# Around a Tryptophan: Learning What One Binding Site Prefers

A tryptophan on a strand of the target is the landmark of this site: a broad aromatic surface with acidic residues among its neighbours. The target is the AraC effector-binding domain-containing protein from Bacillales, and the binder is a 75-residue minibinder. Nothing here was made or tested in a laboratory; every structure and every effect on binding is computed.

Target sequence: MIENAAKLPEMEPVMVEHKELKLIGIPCIGLNDMGGKYRHAKEALLSSAKHLPHIVNPQIHYGLWPHGPSQSHPDTHVYILCMEVESYDDIPEWFLRLTVPAHRCVVVANKDGNFEAAGQAVETHLREKGLQTSAGDRTYTICERYNYEGEGFARYSLPLVD

Starting binder sequence: MTADEAIEYLRRQPKPGSLHFLWLAQAGEASPGARKIIAKLRSDPEAREKYREILKEKGFSDRTVDEAMRILSEP

The landmark is target Trp65. In the starting model, binder Pro16 and His20, both in helix 2, pack on it. Further along that helix, Trp23 packs on target Leu31, Met34, His77 and Tyr79, while Ala27 sits against Gly35, Tyr38 and Arg39. Binder Glu29 makes a salt bridge with target Lys42, and Arg63, in helix 5, makes one with Asp75. Each mutant below is compared with the working design, the best one so far.

## 1. Ser31Phe/Ser61Thr/Glu67Asp

What happens when two loop serines and a helix 5 glutamate change together, Ser31 to Phe, Ser61 to Thr and Glu67 to Asp? Predicted binding is greatly reduced, and the working design stays as it was.

Before the edits, Ser31 hydrogen-bonds to target Glu116, Ser61 hydrogen-bonds to Ser72, and Glu67 packs on Leu31. The mutant has no reliably predicted placement on the target, so its new contacts can't be read. Phe31 can't keep a side-chain hydrogen bond, which may contribute, but three edits came together and none can be singled out.

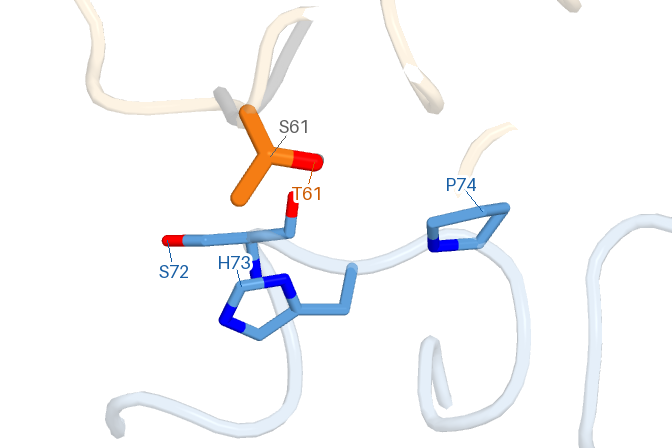
Close-up of Ser61Thr laid onto the earlier design's pose, with the old side chain gray, the new one orange and target Ser72, His73 and Pro74 blue. Each close-up shows one of several predicted models, with close polar atoms joined by dashes; the description keeps to bonds found in a majority of the models.

## 2. Pro16Lys

Binder Pro16 packs on target Trp65 from helix 2. Would a long, positively charged lysine serve there instead? By the score this mutant is far inferior, and proline stays.

The model no longer places the binder with confidence, so whatever Lys16 might touch is unknown. The known loss is a compact, nonpolar contact with Trp65. Since this is a single edit, the drop belongs to it, but the contacts don't show why lysine is so poorly tolerated.

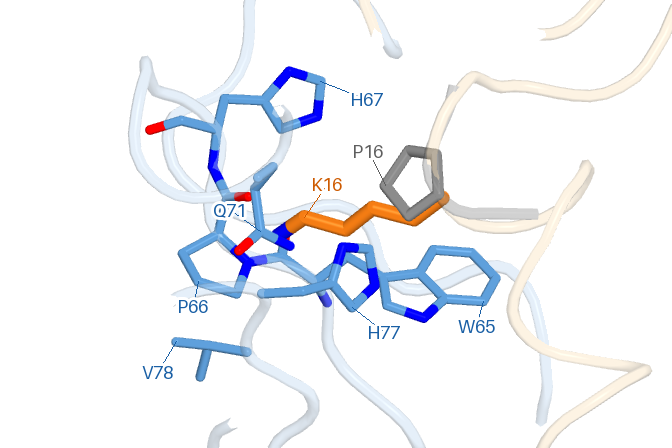
Close-up of Pro16Lys laid onto the earlier design's pose, with target Trp65, Pro66, His67, Gln71, His77 and Val78.

## 3. Glu5Tyr/Pro16Val/Glu29Lys/Arg70Gln

Suppose Pro16 becomes valine, another nonpolar residue, while Glu5 becomes Tyr, Glu29 becomes Lys and Arg70 becomes Gln. Does the combination help? It is expected to reduce affinity severely, and none of the four edits is kept.

Glu5 and Arg70 start with only marginal contacts, to target Gln120 and Asn32. Glu29 has more to lose: it hydrogen-bonds to Tyr38 and pairs with the positive Lys42. Lysine at 29 would put like charges near each other, a plausible part of the problem. With no dependable pose and four simultaneous edits, the share of each stays open.

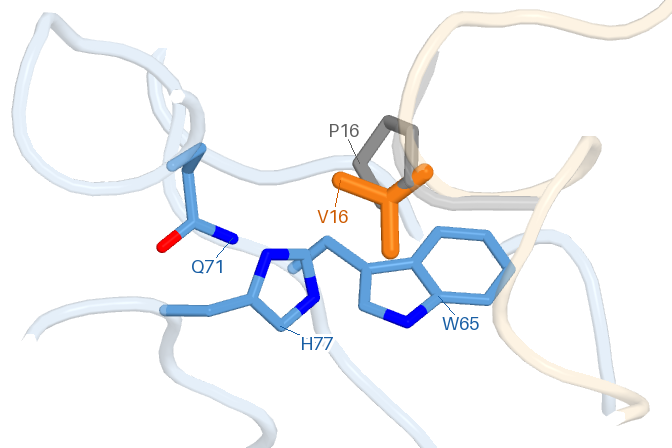
Close-up of Pro16Val laid onto the earlier design's pose, with target Trp65, Gln71 and His77.

## 4. Arg12Asn/Pro16Tyr/Ala34Tyr/Ile37Tyr

Could aromatic side chains do more? Here Pro16, Ala34 and Ile37 all become tyrosine, and Arg12 in helix 1 becomes asparagine. The mutant ranks far lower in the predictions, so the starting sequence is still the working design.

Arg12 packs on target Glu123 and Arg127, the latter a like charge. Ala34 and Ile37, both in helix 3, meet Glu116, Ala34 through a backbone hydrogen bond. Three bulky rings arriving at once may be hard to fit, but the binding mode is not resolved with confidence, and the edits can't be separated.

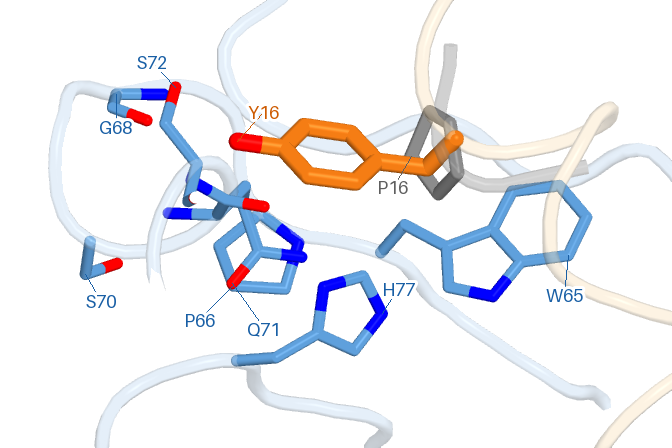
Close-up of Pro16Tyr laid onto the earlier design's pose, with target Trp65, Pro66, Gly68, Ser70, Gln71, Ser72 and His77.

## 5. Gln13Leu/Pro16Arg/Leu24Met

What if Pro16 becomes arginine while Gln13, in the loop before helix 2, becomes Leu and Leu24, in helix 2, becomes Met? Predicted binding is improved, and all three edits enter the working design.

Gln13 gives up a hydrogen bond to target Tyr156; Leu13 packs on Glu116 and Gln120 instead. Arg16 still packs on Trp65, and Met24 still packs on Tyr38. Elsewhere, Gln26 gains packing on Gly35, while Lys15 loses its hydrogen bond to Ser72. The contacts are rearranged rather than plainly increased, so they don't explain the gain, and no single edit can claim it.

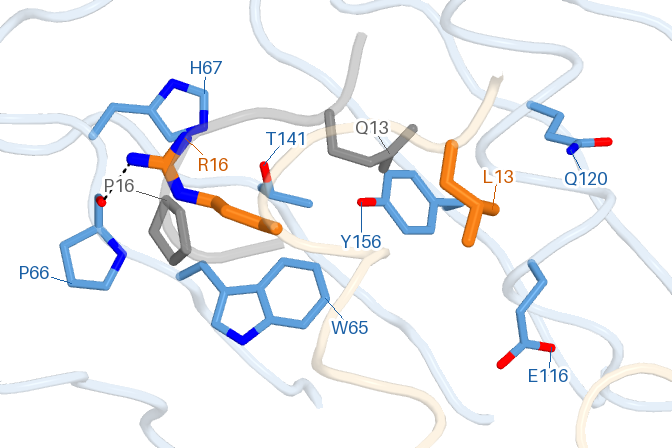
Close-up of Pro16Arg and Gln13Leu, with target Trp65, Pro66, His67, Glu116, Gln120, Thr141 and Tyr156.

## 6. His20Arg

In the working design, helix 2 residue His20 packs on target Trp65 and Tyr79. Is arginine a better neighbour for them? This single edit is superior by the score and is carried forward.

Arg20 still packs on Trp65, adds Phe115 and Glu144, forms salt bridges with both Glu116 and Glu144, and hydrogen-bonds to Tyr146. Thr64 loses contacts with Pro74 and His77. The likely reason for the gain is charge: a positive side chain now sits between two negative ones.

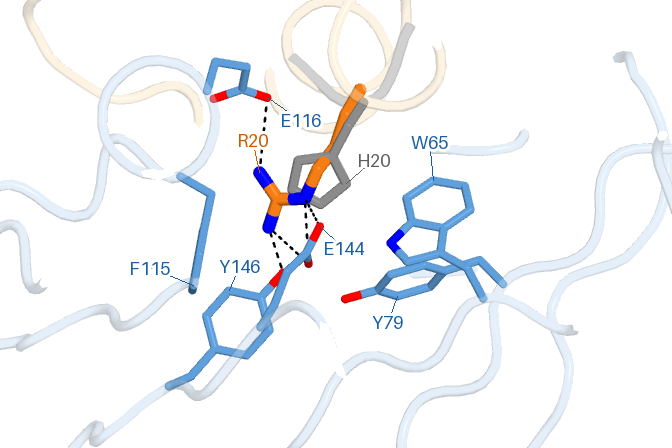
Close-up of His20Arg, with target Trp65, Tyr79, Phe115, Glu116, Glu144 and Tyr146.

## 7. Arg63Asp

Binder Arg63, in helix 5, packs on target Leu31 and pairs with Asp75. What if its charge is reversed? Affinity is expected to fall, and arginine remains.

Asp63 barely reaches Leu31 and no longer has the salt bridge. The simplest inference is again charge: an aspartate can't pair with target Asp75, and two negative groups tend to repel.

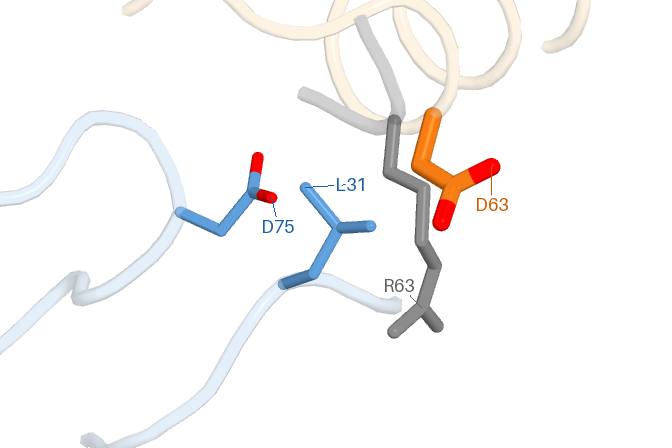
Close-up of Arg63Asp, with target Leu31 and Asp75.

## 8. Ala27Leu

Small Ala27 lies in helix 2 against target Gly35 and Tyr38. Would a larger nonpolar side chain fill the site better? The mutant ranks far below the working design in predicted binding, so alanine stays.

No trustworthy docked arrangement comes back, so the leucine's contacts are unknown. Because leucine is nonpolar too, size is the likelier difference: there may be no room for the extra bulk.

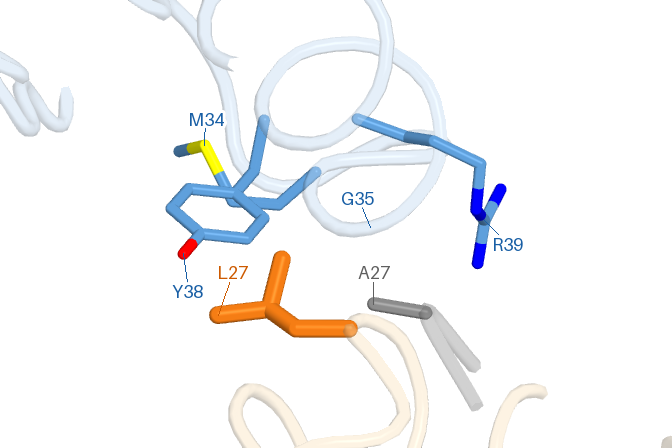
Close-up of Ala27Leu laid onto the earlier design's pose, with target Met34, Gly35, Tyr38 and Arg39.

## 9. Arg20Ile

Arg20 now touches both aromatic and acidic target residues. Could isoleucine, relying on nonpolar packing alone, replace it? Predicted binding is strongly reduced, and the edit is dropped.

Isoleucine has no charge to pair with target Glu116 and Glu144, and no polar group to hydrogen-bond to Tyr146. Losing that pairing is a reasonable explanation, though the mutant's own pose is too uncertain to show what replaces it.

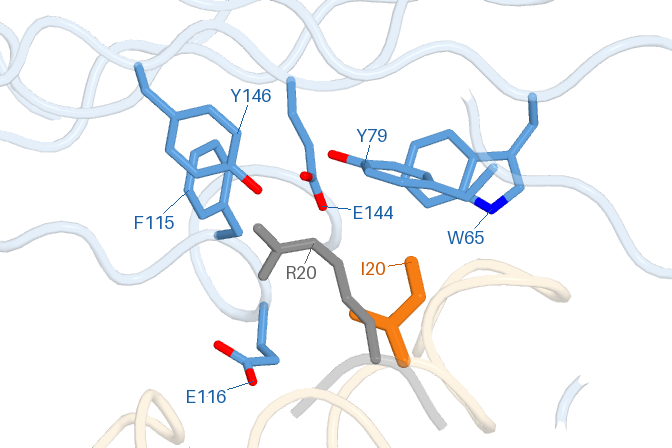
Close-up of Arg20Ile, with target Trp65, Tyr79, Phe115, Glu116, Glu144 and Tyr146.

## 10. Arg16Glu

Arg16 packs on target Trp65. What does a negatively charged glutamate do in its place? It is inferior by the score, and Arg16 is retained.

Yet Glu16 appears well occupied. It packs on Trp65, His67 and Thr141 and hydrogen-bonds to His67 and Ser70, while nearby Pro14 gains packing on Ile142. The contact list grows as the prediction worsens, so it doesn't explain this result. More contacts are not automatically better ones.

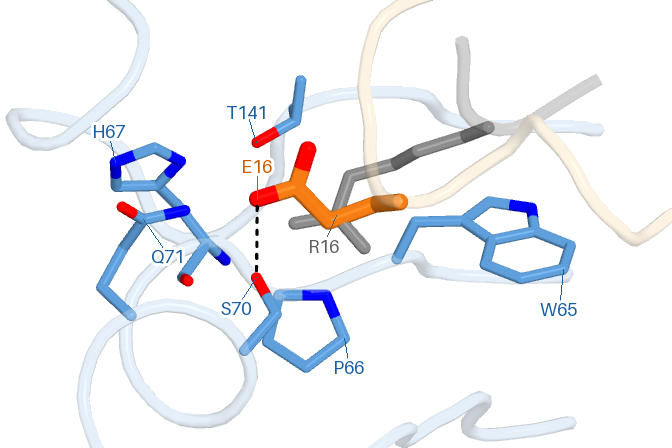
Close-up of Arg16Glu, with target Trp65, Pro66, His67, Ser70, Gln71 and Thr141.

## 11. Leu19Ile/Phe21Gln/Met24Trp

Three helix 2 residues change at once: Leu19 to Ile, Phe21 to Gln and Met24 to Trp. Can the helix absorb it? The mutant is predicted to bind far less well, and the working design is unchanged.

Leu19 has only a glancing contact with target His77. Phe21 packs on Glu116, and Met24 packs on Tyr38. Glutamine is more polar than phenylalanine, and tryptophan bulkier than methionine; either could matter. The placement is unclear, and the trial can't tell them apart.

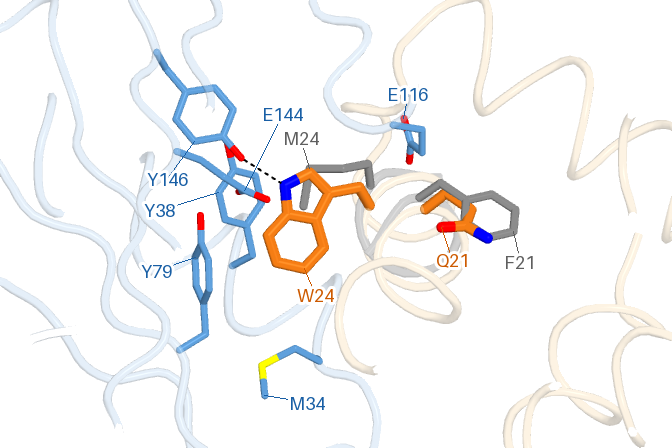
Close-up of Met24Trp and Phe21Gln, with target Met34, Tyr38, Tyr79, Glu116, Glu144 and Tyr146.

## 12. Leu13Pro/Arg20Phe/Arg63Lys/Glu67Lys

Now Arg20 becomes phenylalanine, Leu13 becomes Pro, and in helix 5 Arg63 and Glu67 both become Lys. Does an aromatic residue suit the neighbourhood of Trp65? This combination drops far down the predicted ranking, and nothing is adopted.

Phe20 can't form the salt bridges to target Glu116 and Glu144, which fits the isoleucine result. Lys63 keeps the positive charge, and Glu67 previously packed on Leu31 and Asn32. Without a settled pose, the harm can't be divided among the four edits.

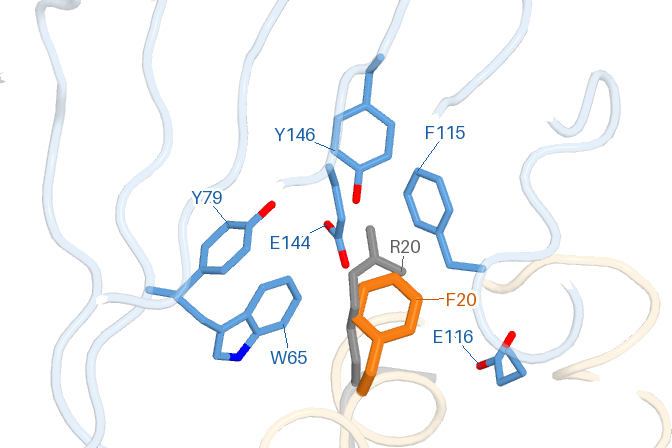
Close-up of Arg20Phe, with target Trp65, Tyr79, Phe115, Glu116, Glu144 and Tyr146.

## 13. Ala34Asn

Ala34, in helix 3, has no lasting contact with the target in the working design. What does a small polar side chain do there? Asparagine is expected to enhance affinity, and it joins the working design.

Asn34 hydrogen-bonds to target Asn114 and Glu116. Glu29 also gains packing on Tyr38, and Arg12 no longer sits close to the like-charged Arg127, though Thr64 loses a hydrogen bond to Asp75. The new polar contacts probably account for much of the gain.

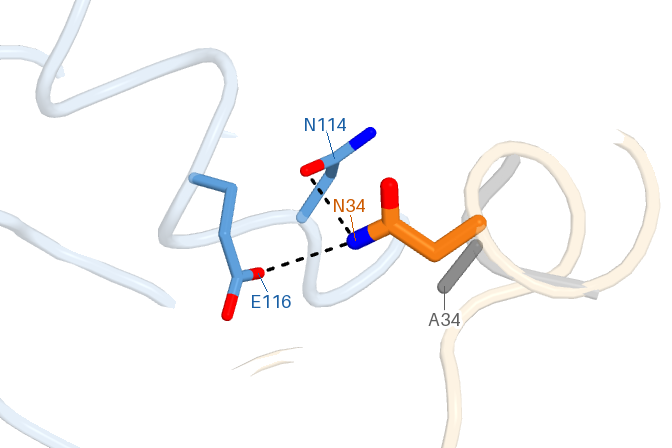
Close-up of Ala34Asn, with target Asn114 and Glu116.

## 14. Ala27Trp

Back to Ala27, against target Gly35 and Tyr38. Could a large aromatic ring find a partner in that tyrosine? By the score the mutant is far inferior, and alanine is kept.

The model offers no firm position for the binder. Tryptophan is much larger than alanine, so crowding is again the likely cause, consistent with the leucine result.

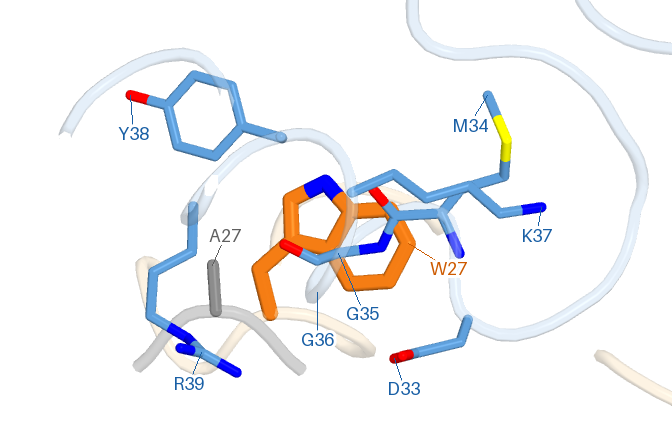
Close-up of Ala27Trp laid onto the earlier design's pose, with target Asp33, Met34, Gly35, Gly36, Lys37, Tyr38 and Arg39.

## 15. Arg20Tyr

Tyrosine is aromatic and also has a hydroxyl group. Is that enough to stand in for Arg20? Predicted binding falls sharply, and arginine stays.

Tyrosine could in principle pack and hydrogen-bond, but it carries no positive charge for target Glu116 and Glu144. That shortfall is the likeliest reason, although the uncertain pose hides the contacts it does make.

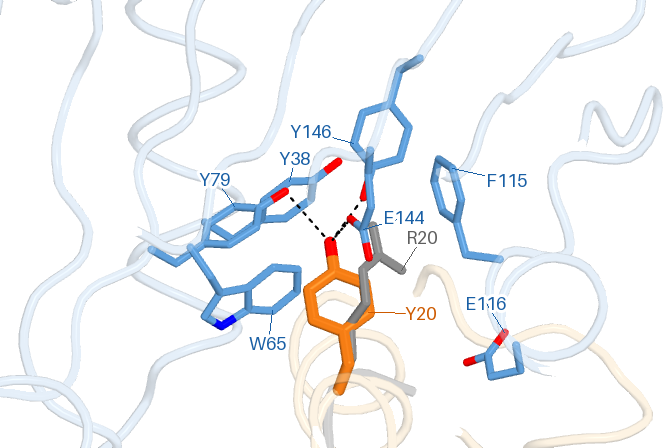
Close-up of Arg20Tyr, with target Tyr38, Trp65, Tyr79, Phe115, Glu116, Glu144 and Tyr146.

## 16. Arg16Tyr/Arg20Glu/Asn34Ser/Thr64Ser

What if both helix 2 arginines go, Arg16 to Tyr and Arg20 to Glu, while Asn34 and Thr64 become serine? The mutant ranks far lower by prediction, and all four edits are discarded.

This time the contacts can be read. Tyr16 packs on target Leu31, Trp65 and His77, more than Arg16 did. Glu20 keeps Trp65 but loses its salt bridges and lies near the like-charged Glu144. Ser34 keeps only the hydrogen bond to Glu116, and Ser64 loses those to Pro74 and His77. The charge clash at 20 is a likely contributor, but not an isolated one.

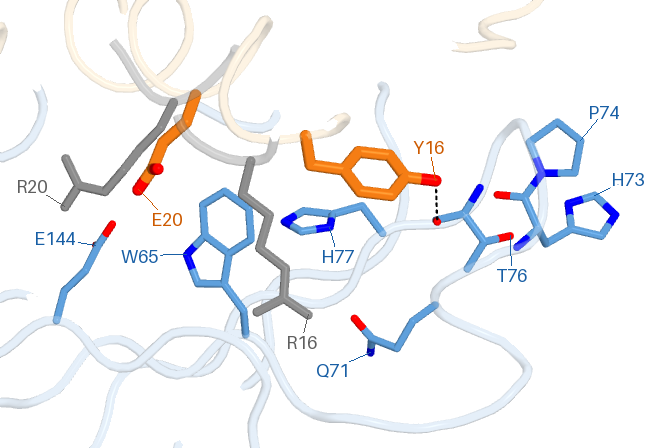
Close-up of Arg20Glu and Arg16Tyr, with target Trp65, Gln71, His73, Pro74, Thr76, His77 and Glu144.

## 17. Arg12Gly/Leu19Ile/Phe21Leu/Phe60His

Finally, Arg12 becomes Gly, Leu19 becomes Ile, Phe21 becomes Leu, and loop residue Phe60 becomes His. Do these mostly peripheral edits matter? The mutant ranks higher in predicted binding, and all four are carried forward.

Leu21 keeps both the packing on target Glu116 and the backbone hydrogen bond to it. Gly12 loses a backbone hydrogen bond to Gln120, while Ile19 and His60 have no steady target contact. Arg16 gains packing on Ile142; Thr64 loses Leu31. These small changes don't explain the improvement, and the credit can't be assigned.

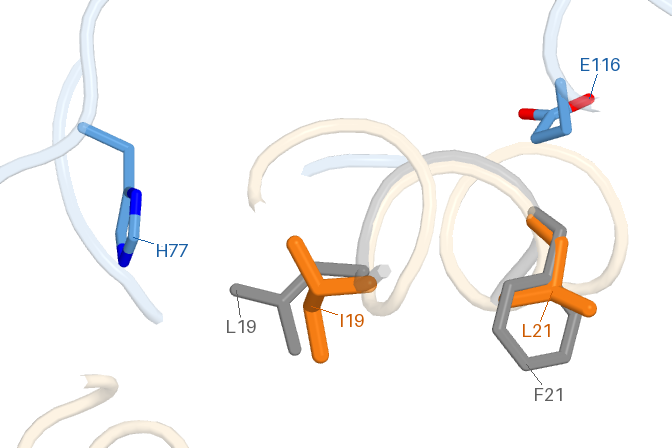
Close-up of Phe21Leu and Leu19Ile, with target His77 and Glu116.

## The overall best

The last mutant is the best design of the run. It carries Arg12Gly, Gln13Leu, Pro16Arg, Leu19Ile, His20Arg, Phe21Leu, Leu24Met, Ala34Asn and Phe60His, and its predicted binding is far better than that of the start.

Final binder sequence: MTADEAIEYLRGLPKRGSIRLLWMAQAGEASPGNRKIIAKLRSDPEAREKYREILKEKGHSDRTVDEAMRILSEP

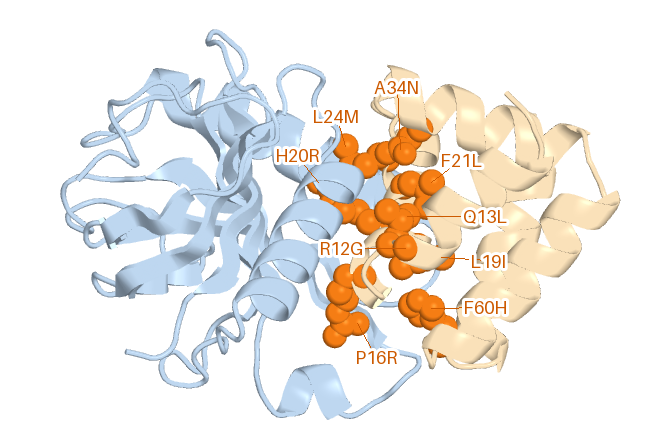
The whole final complex, with the target pale blue, the binder pale orange and the side chains that differ from the start shown as orange spheres.

## What this target wants from a binder

What do the predictions favor? Above all, arginine at binder position 20, where it packs on target Trp65 and pairs with Glu116 and Glu144. Isoleucine and tyrosine each fail there alone; phenylalanine and glutamate fail in combinations. Avoid giving up the positive charge.

At position 27, keep alanine: leucine and tryptophan both fare far worse alone, which points to tight space near Gly35 and Tyr38. At position 34, asparagine is favored for its hydrogen bonds to Asn114 and Glu116. Tyrosine and serine there appear only in losing combinations, so their own effects are unsettled.

At position 63, a positive residue facing Asp75 looks sensible. Aspartate is worse alone, while lysine is untested by itself.

Position 16 calls for caution. Arginine belongs to a winning combination and beats glutamate directly, yet lysine in place of the original proline does badly, so positive charge alone is not the rule. Leu13, Met24 and Leu21 are compatible with the best design, packing on Glu116, Tyr38 and Glu116 respectively, but their separate value is unproven. Keeping Glu29 opposite Lys42 is also prudent, though its replacement was tried only alongside other edits.

The broader lesson is to match the acidic patch with positive charge, respect the tight spot, and not judge a design by how many contacts it makes.